The target is a DUF7674 domain-containing protein from Flavobacteriaceae, and the sequence used here may be one domain of it. The binder is a 121-residue nanobody (VHH).

Target sequence: MFLSLNIVCNMKIKKIDIIFQESEVEQVFQKLISDWNELTDFYNKEVKFDYEDPSDRLAYIDIADISRFIVDKKKLGQTENFETFFKNVEELMIFGDDYVKNLIVVGLFEGIQNIGGSEIDYYKSFDKWLKTNSLKAWKNLIDSWEGLDWKKTN

Starting nanobody: QVQLVESGGGLVQAGGSLRLSCAASGYTFSLLSFGWFRQAPGKEREGVAAMRWIDGSTLYADSVKGRFTISRDKGKNTVYLQMDSLKPEDTATYYCAALYLTSDFGVKIQWGQGTQVTVSS

Here is the predicted structure of the unmutated complex.
């Protein structure tokens, strides 16, 4: 099909349609868990809620559980599915609305960094899986929390 | 564009209390953290208290721990600084600041205009 790859001139790329929206949060979680059976089982058994009333609080609770799952896998060295997982994350950041982008960055990434803390190297050890937008957001979260003087108020 | 409106400063006797308010407006759902800084004449601006917006966790400067409390009204996008047991050393211009995520995944900081707190002996 005619895609961004066939735009061979230096012209601006057409705006990408928004596919992932706040009103359809279950589609976000389905994208996150896709192609990873253990995560899908965990989501269905431990995380999934009835989305008849999708509130911001429920989504942020749900995604914090995903953050914890990722941290646990990282600690155990069981990272064989991380490439596909973070590819799906990057697609959510490209095709998501502002709510979805915020859920990924402030929910998922901040969750992984906070839950992992000193027990994982979140400074560099995720870099090989992070793509353009996810790497930028990941590093900017670290800088926003550790690079400003309010953590160094002494 | 995020806008910050500060209020609550003034003159107070040592041992007294003040409550500062900072209301944010604009695109605040991308808010990462909210904080209070202060600057006395001839000194560098220093952090006083900060709150991570999503989970409400807080940080305080050692010089204000136990005396100052940062809090929020999430429904109004407002952050407060309750300042108790004030000392002359707390005299400064107090600024609120908001860190927020941009749609291109950058981080920006917005500063308030500042409010004067003067603590007399």

The site is largely helical. It includes target Y60, residues between M93 and N114, and a stretch from N133 to the C-terminal loop. Numbering runs sequentially along each chain rather than following an antibody scheme, and all mutations are in the nanobody. Every structure and binding effect described here is computed, not measured. The starting nanobody serves as the first lead.

## Design 1: L32F, V107I

The pair L32F and V107I is worth a look, because it is predicted to impair binding. In the current lead, CDR1 residue L32 only grazes target V106, L141 and S144, while CDR3 residue V107 rests against target N140 and S144. Both replacements add bulk beside the same helix, and the variant cannot be placed reliably. Crowding is plausible, but either mutation could be responsible. Neither is kept.

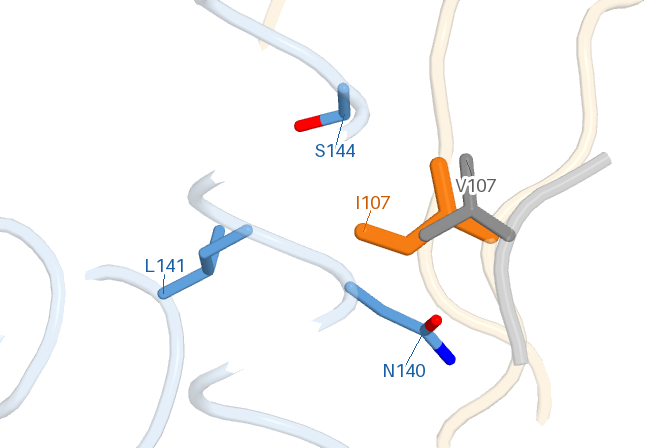
V107I near target N140, L141 and S144, with the old side chain in gray, the new one in orange and target residues in blue. Only one of the repeated predictions is pictured each time, with dashes for its possible hydrogen bonds; a bond that most other predictions lack is treated as absent in the text.

## Design 2: L101Y

If L101Y is made, binding is likely to be much poorer. L101, in CDR3, makes a hydrophobic contact with target V105, and the tyrosine variant has no dependable pose. A longer, rigid ring with a hydroxyl probably fits badly where a compact aliphatic side chain sits. Leucine stays.

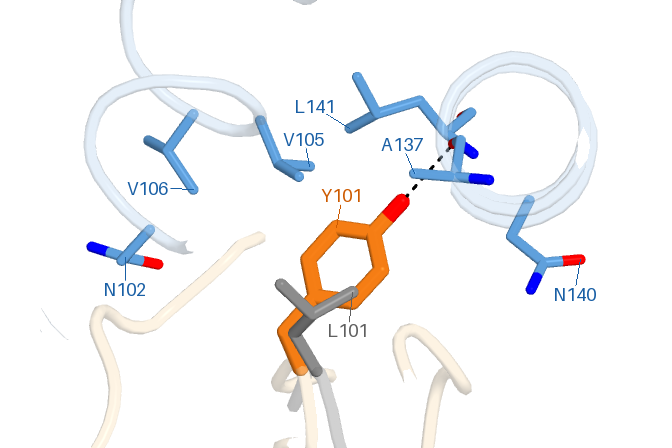
L101Y with target N102, V105, V106, A137, N140 and L141.

## Design 3: A50M, L99I, F105T

The set A50M, L99I and F105T is predicted to fall far short of the current lead. A50 in CDR2 and L99 in CDR3 both lie against target W150, with L99 also reaching target S144 and L148. F105, in CDR3, nestles among target M93, K101, V105, N133 and A137, and its backbone hydrogen-bonds to target N140.

Threonine would leave much of that space empty, while methionine and isoleucine would reshape the surface that meets the tryptophan. No trustworthy complex emerges to separate these effects, and the set is dropped.

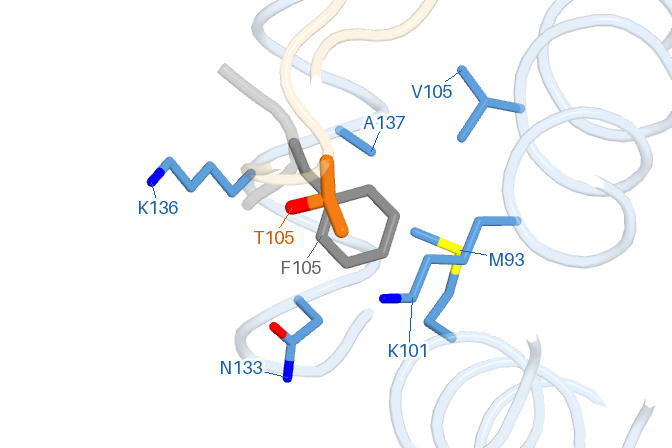
F105T with target M93, K101, V105, N133, K136 and A137.

## Design 4: A97H, F105L

Combining A97H with F105L merits attention, because it is predicted to impair binding severely. A97, at the base of CDR3, presents a small methyl group to target W150, where histidine would demand more room. Leucine keeps position 105 hydrophobic but lacks the broad ring that spans the patch around target V105 and A137. The binding mode becomes uncertain, for either or both reasons, and the lead is unchanged.

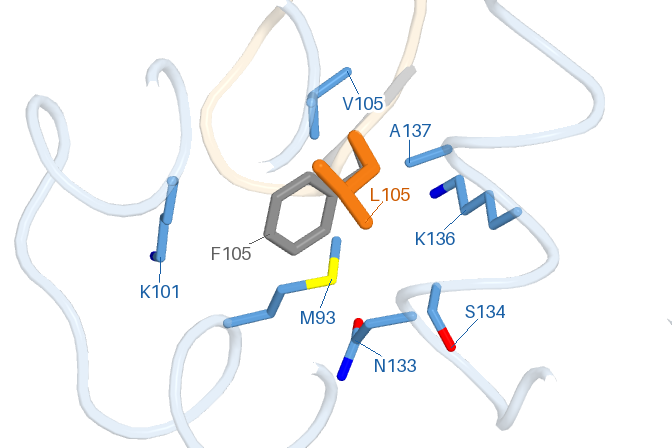
F105L laid onto the earlier design's pose, with target M93, K101, V105, N133, K136 and A137.

## Design 5: F34L, A97L, D104H

If F34L, A97L and D104H are made, binding is likely to be far poorer. F34, in CDR1, has only marginal contact with target W150, whereas A97 sits directly against it. D104, in CDR3, holds target K136 through a salt bridge and a backbone hydrogen bond. Histidine removes the negative charge, and leucine again enlarges position 97. With no credible pose, the loss cannot be assigned to one mutation, and all are discarded.

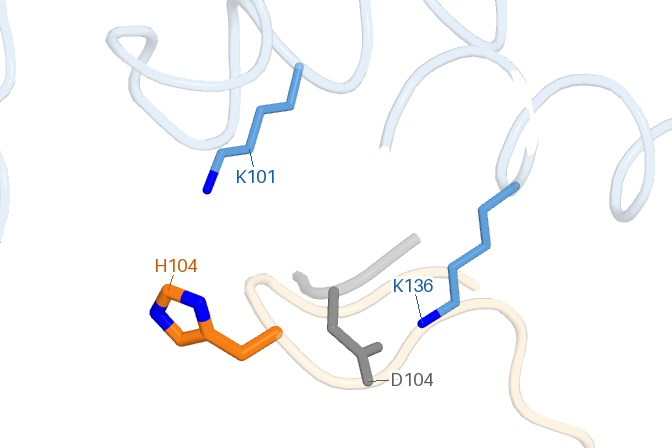
D104H laid onto the earlier design's pose, with target K101 and K136.

## Design 6: R52M

R52M is predicted to underperform the current lead by a wide margin. This CDR2 arginine lies against target E110 and W145, forms a salt bridge with E110 and hydrogen-bonds to target N114. Methionine offers a long nonpolar chain but none of the polar chemistry, and the variant is not placed convincingly. The guanidinium group therefore appears important in this lead, and R52 is retained.

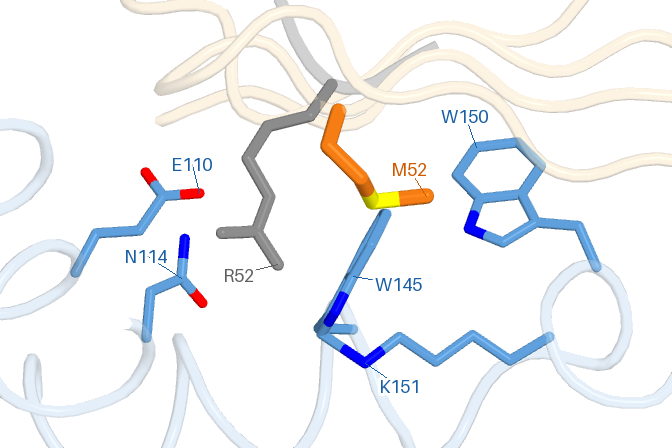
R52M laid onto the earlier design's pose, with target E110, N114, W145, W150 and K151.

## Design 7: S30N

S30N is worth a look, because it is predicted to improve binding greatly. In CDR1, serine just brushes target N102, and asparagine brushes both N102 and target V106. Elsewhere, nanobody L32 settles onto target L141, S33 onto target W145 and framework F37 onto target T153, while F29 loses its packing against target N102.

The slight contacts of N30 do not explain so large a gain. It may instead alter the conformation of CDR1 and the seating of the whole nanobody. This design becomes the current lead.

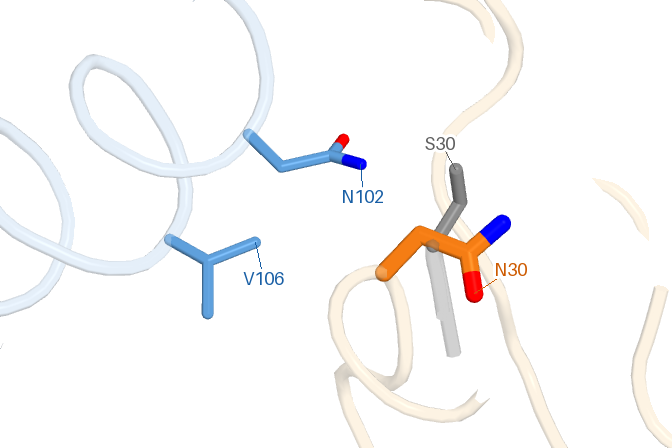
S30N with target N102 and V106.

## Design 8: F29A, F34R, I54S

If F29A, F34R and I54S are made, binding is likely to be better. Position 29 skims target Y60, N102 and V106 both before and after. F34 has no persistent target contact in the current lead, and R34 only grazes target W150.

The clearest change is in CDR2. I54 leans on target E110, and S54 keeps that contact while hydrogen-bonding to E110 and target N114. A hydroxyl plausibly suits this polar patch better than a hydrocarbon, although I54S is not tested alone. In CDR3, S103 also gains a backbone hydrogen bond to target K101, and F105 gains contact with target K136. All three mutations are carried forward.

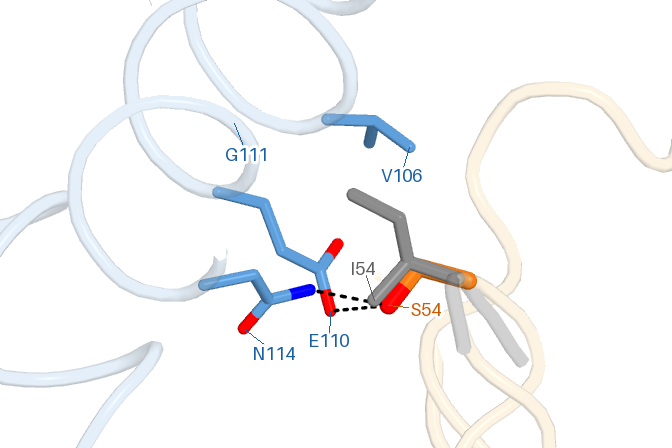
I54S with target V106, E110, G111 and N114.

## Design 9: A29F

The reversion A29F is predicted to roughly match the current lead. The restored ring rests on target Y60, which alanine hardly reaches, yet the contact brings no evident benefit. This suggests that the preceding gain comes from F34R, I54S or both. A29 remains.

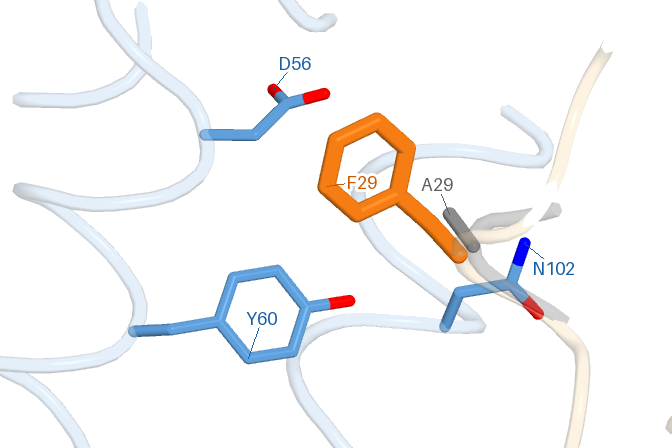
A29F with target D56, Y60 and N102.

## Design 10: L31F, L32F, D104Y

The combination of L31F, L32F and D104Y merits attention, because it is predicted to weaken binding sharply. In CDR1, L31 is only loosely near target V106, but L32 now fits against target L141, where a ring might crowd it. Tyrosine at 104 cannot form the salt bridge to target K136. The complex is too uncertain to show which change matters, and none is adopted.

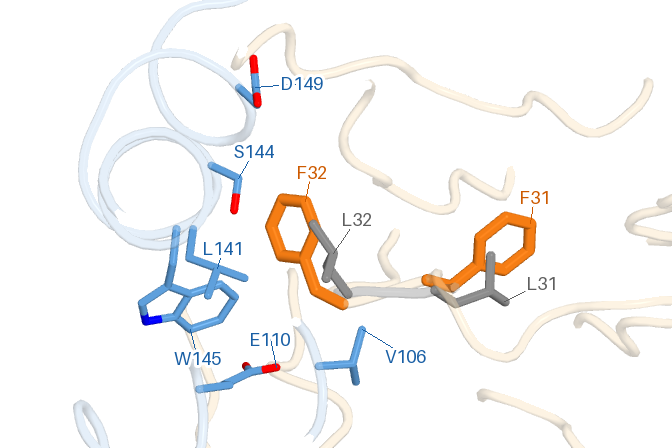
L32F and L31F laid onto the earlier design's pose, with target V106, E110, L141, S144, W145 and D149.

## Design 11: L31K

If L31K is made, binding is likely to be much poorer. Lysine, like leucine, makes only glancing contact with target V106, so the visible changes lie elsewhere. CDR1 residue Y27 loses the hydrogen bond it makes to target N102 in the current lead. S54 loses its packing on target E110 and its hydrogen bond to target N114, while R52 regains its earlier interactions with both.

A charge at 31 may disturb the arrangement of the loops, and the restored salt bridge is evidently not enough to compensate. L31 is kept.

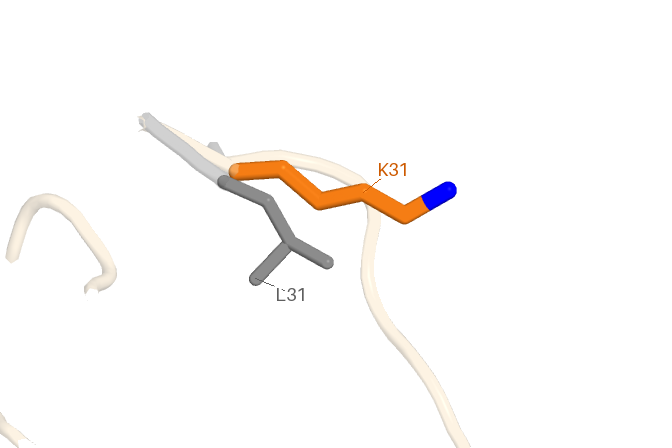
L31K, with no target residue close enough to be drawn.

## Design 12: Y27L, L32V

The pair Y27L and L32V is predicted to perform far below the current lead. Leucine at 27 lacks a hydroxyl to hydrogen-bond with target N102, and the shorter valine at 32 may not reach target L141. No reliable pose is available to confirm either explanation, and both mutations are set aside.

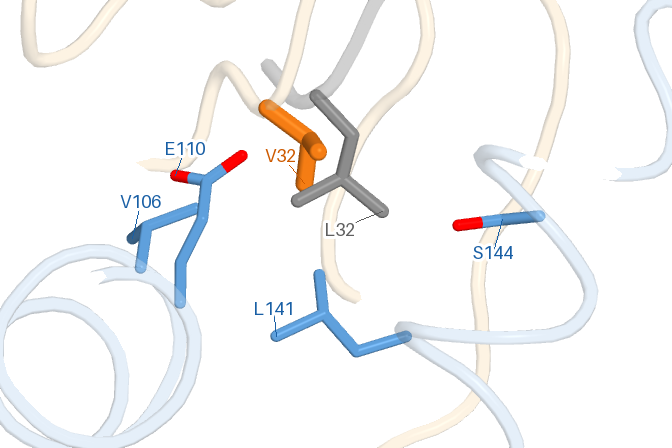
L32V with target V106, E110, L141 and S144.

## Design 13: L31W, S33T

L31W with S33T is worth a look, because it is predicted to leave binding about the same. L31 grazes target V106, whereas W31 has no lasting target contact. S33 lies against target W145 and W150 and hydrogen-bonds to W150, but T33 keeps only the W145 contact. Nanobody L99 also loses its packing on target W150.

Unless the mutations offset each other, these W150 contacts seem dispensable. The tolerance of tryptophan also suggests that charge, rather than size, is the difficulty with L31K. The current lead stands.

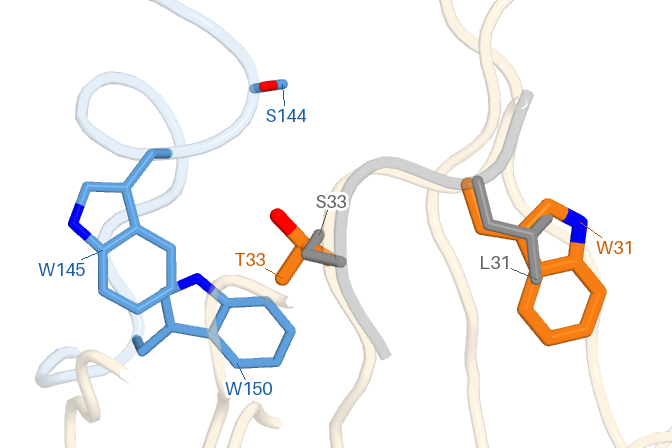
S33T and L31W with target S144, W145 and W150.

## Design 14: L99R, I109L

If L99R and I109L are made, binding is likely to be better. In CDR3, L99 rests on target S144, D149 and W150, whereas R99 hydrogen-bonds to the backbone of target D149, W150 and K152. Arginine's long reach and multiple donors suit exposed carbonyls at the end of a helix. I109 has no consistent target contact, but L109 meets target T153.

Nearby, framework F37 shifts from target W150 to K151, framework R45 reaches target T153, and CDR2 residue L59 picks up target W150. The pair appears to secure the target's C-terminal tail, though their separate contributions are unknown. Both enter the current lead.

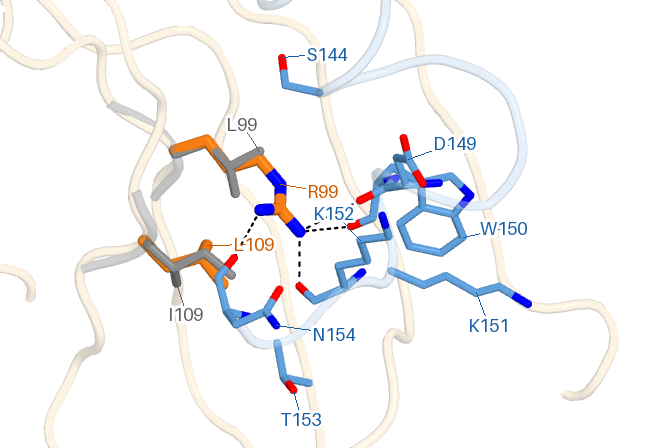
L99R and I109L with target S144, D149, W150, K151, K152, T153 and N154.

## Design 15: N30S, D104R

The pair N30S and D104R is predicted to underperform the current lead heavily. N30S undoes an earlier favorable mutation, at a position lightly touching target N102 and V106. D104R replaces the salt-bridge partner of target K136 with a like charge. Either could account for the lack of a well-defined complex, and neither is kept.

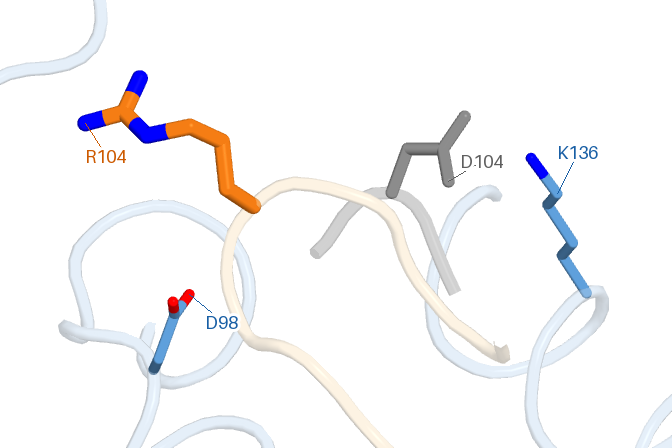
D104R laid onto the earlier design's pose, with target D98 and K136.

## Final design

Design 14 is the best overall, carrying F29A, S30N, F34R, I54S, L99R and I109L. Its interface is modelled with confidence, and it is predicted to bind far better than the starting nanobody.

Final sequence: QVQLVESGGGLVQAGGSLRLSCAASGYTANLLSRGWFRQAPGKEREGVAAMRWSDGSTLYADSVKGRFTISRDKGKNTVYLQMDSLKPEDTATYYCAARYLTSDFGVKLQWGQGTQVTVSS

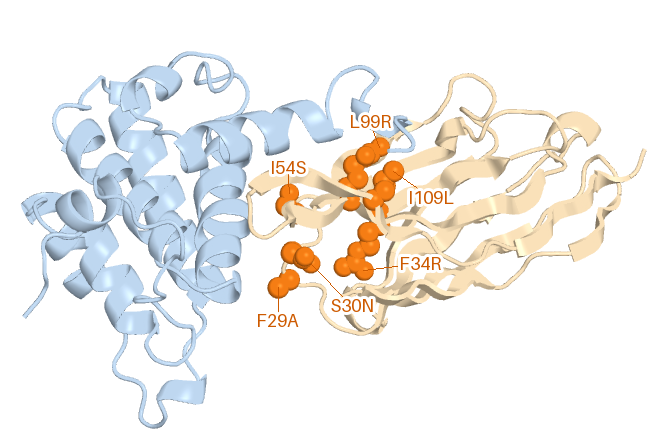
The whole final complex, with the target in pale blue, the nanobody in pale orange and side chains that differ from the start as orange spheres.

## What the target favors

The predictions favor a CDR3 that combines hydrophobic fit with well-placed charge. It has compact L101 on target V105, aromatic F105 in the patch around target M93 and A137, V107 beside target N140, and acidic D104 facing target K136. At the target's tail, they favor the hydrogen-bond donor R99 together with L109, which joins framework F37, R45 and W111 around target T153.

In CDR2, the favored arrangement has small A50, R52 and L59 against target W145, and a small polar side chain at 54 for target E110 and N114. In CDR1, it has asparagine at 30, Y27 hydrogen-bonded to target N102 and L32 on target L141. Position 29 accepts alanine or phenylalanine.

The clearest mutations to avoid are L101Y, R52M and L31K, each unfavorable on its own. Enlarging positions 50, 97 or 107, resizing L32, shrinking F105 and removing the charge of D104 or the hydroxyl of Y27 also look risky, although that evidence comes only from combined mutations.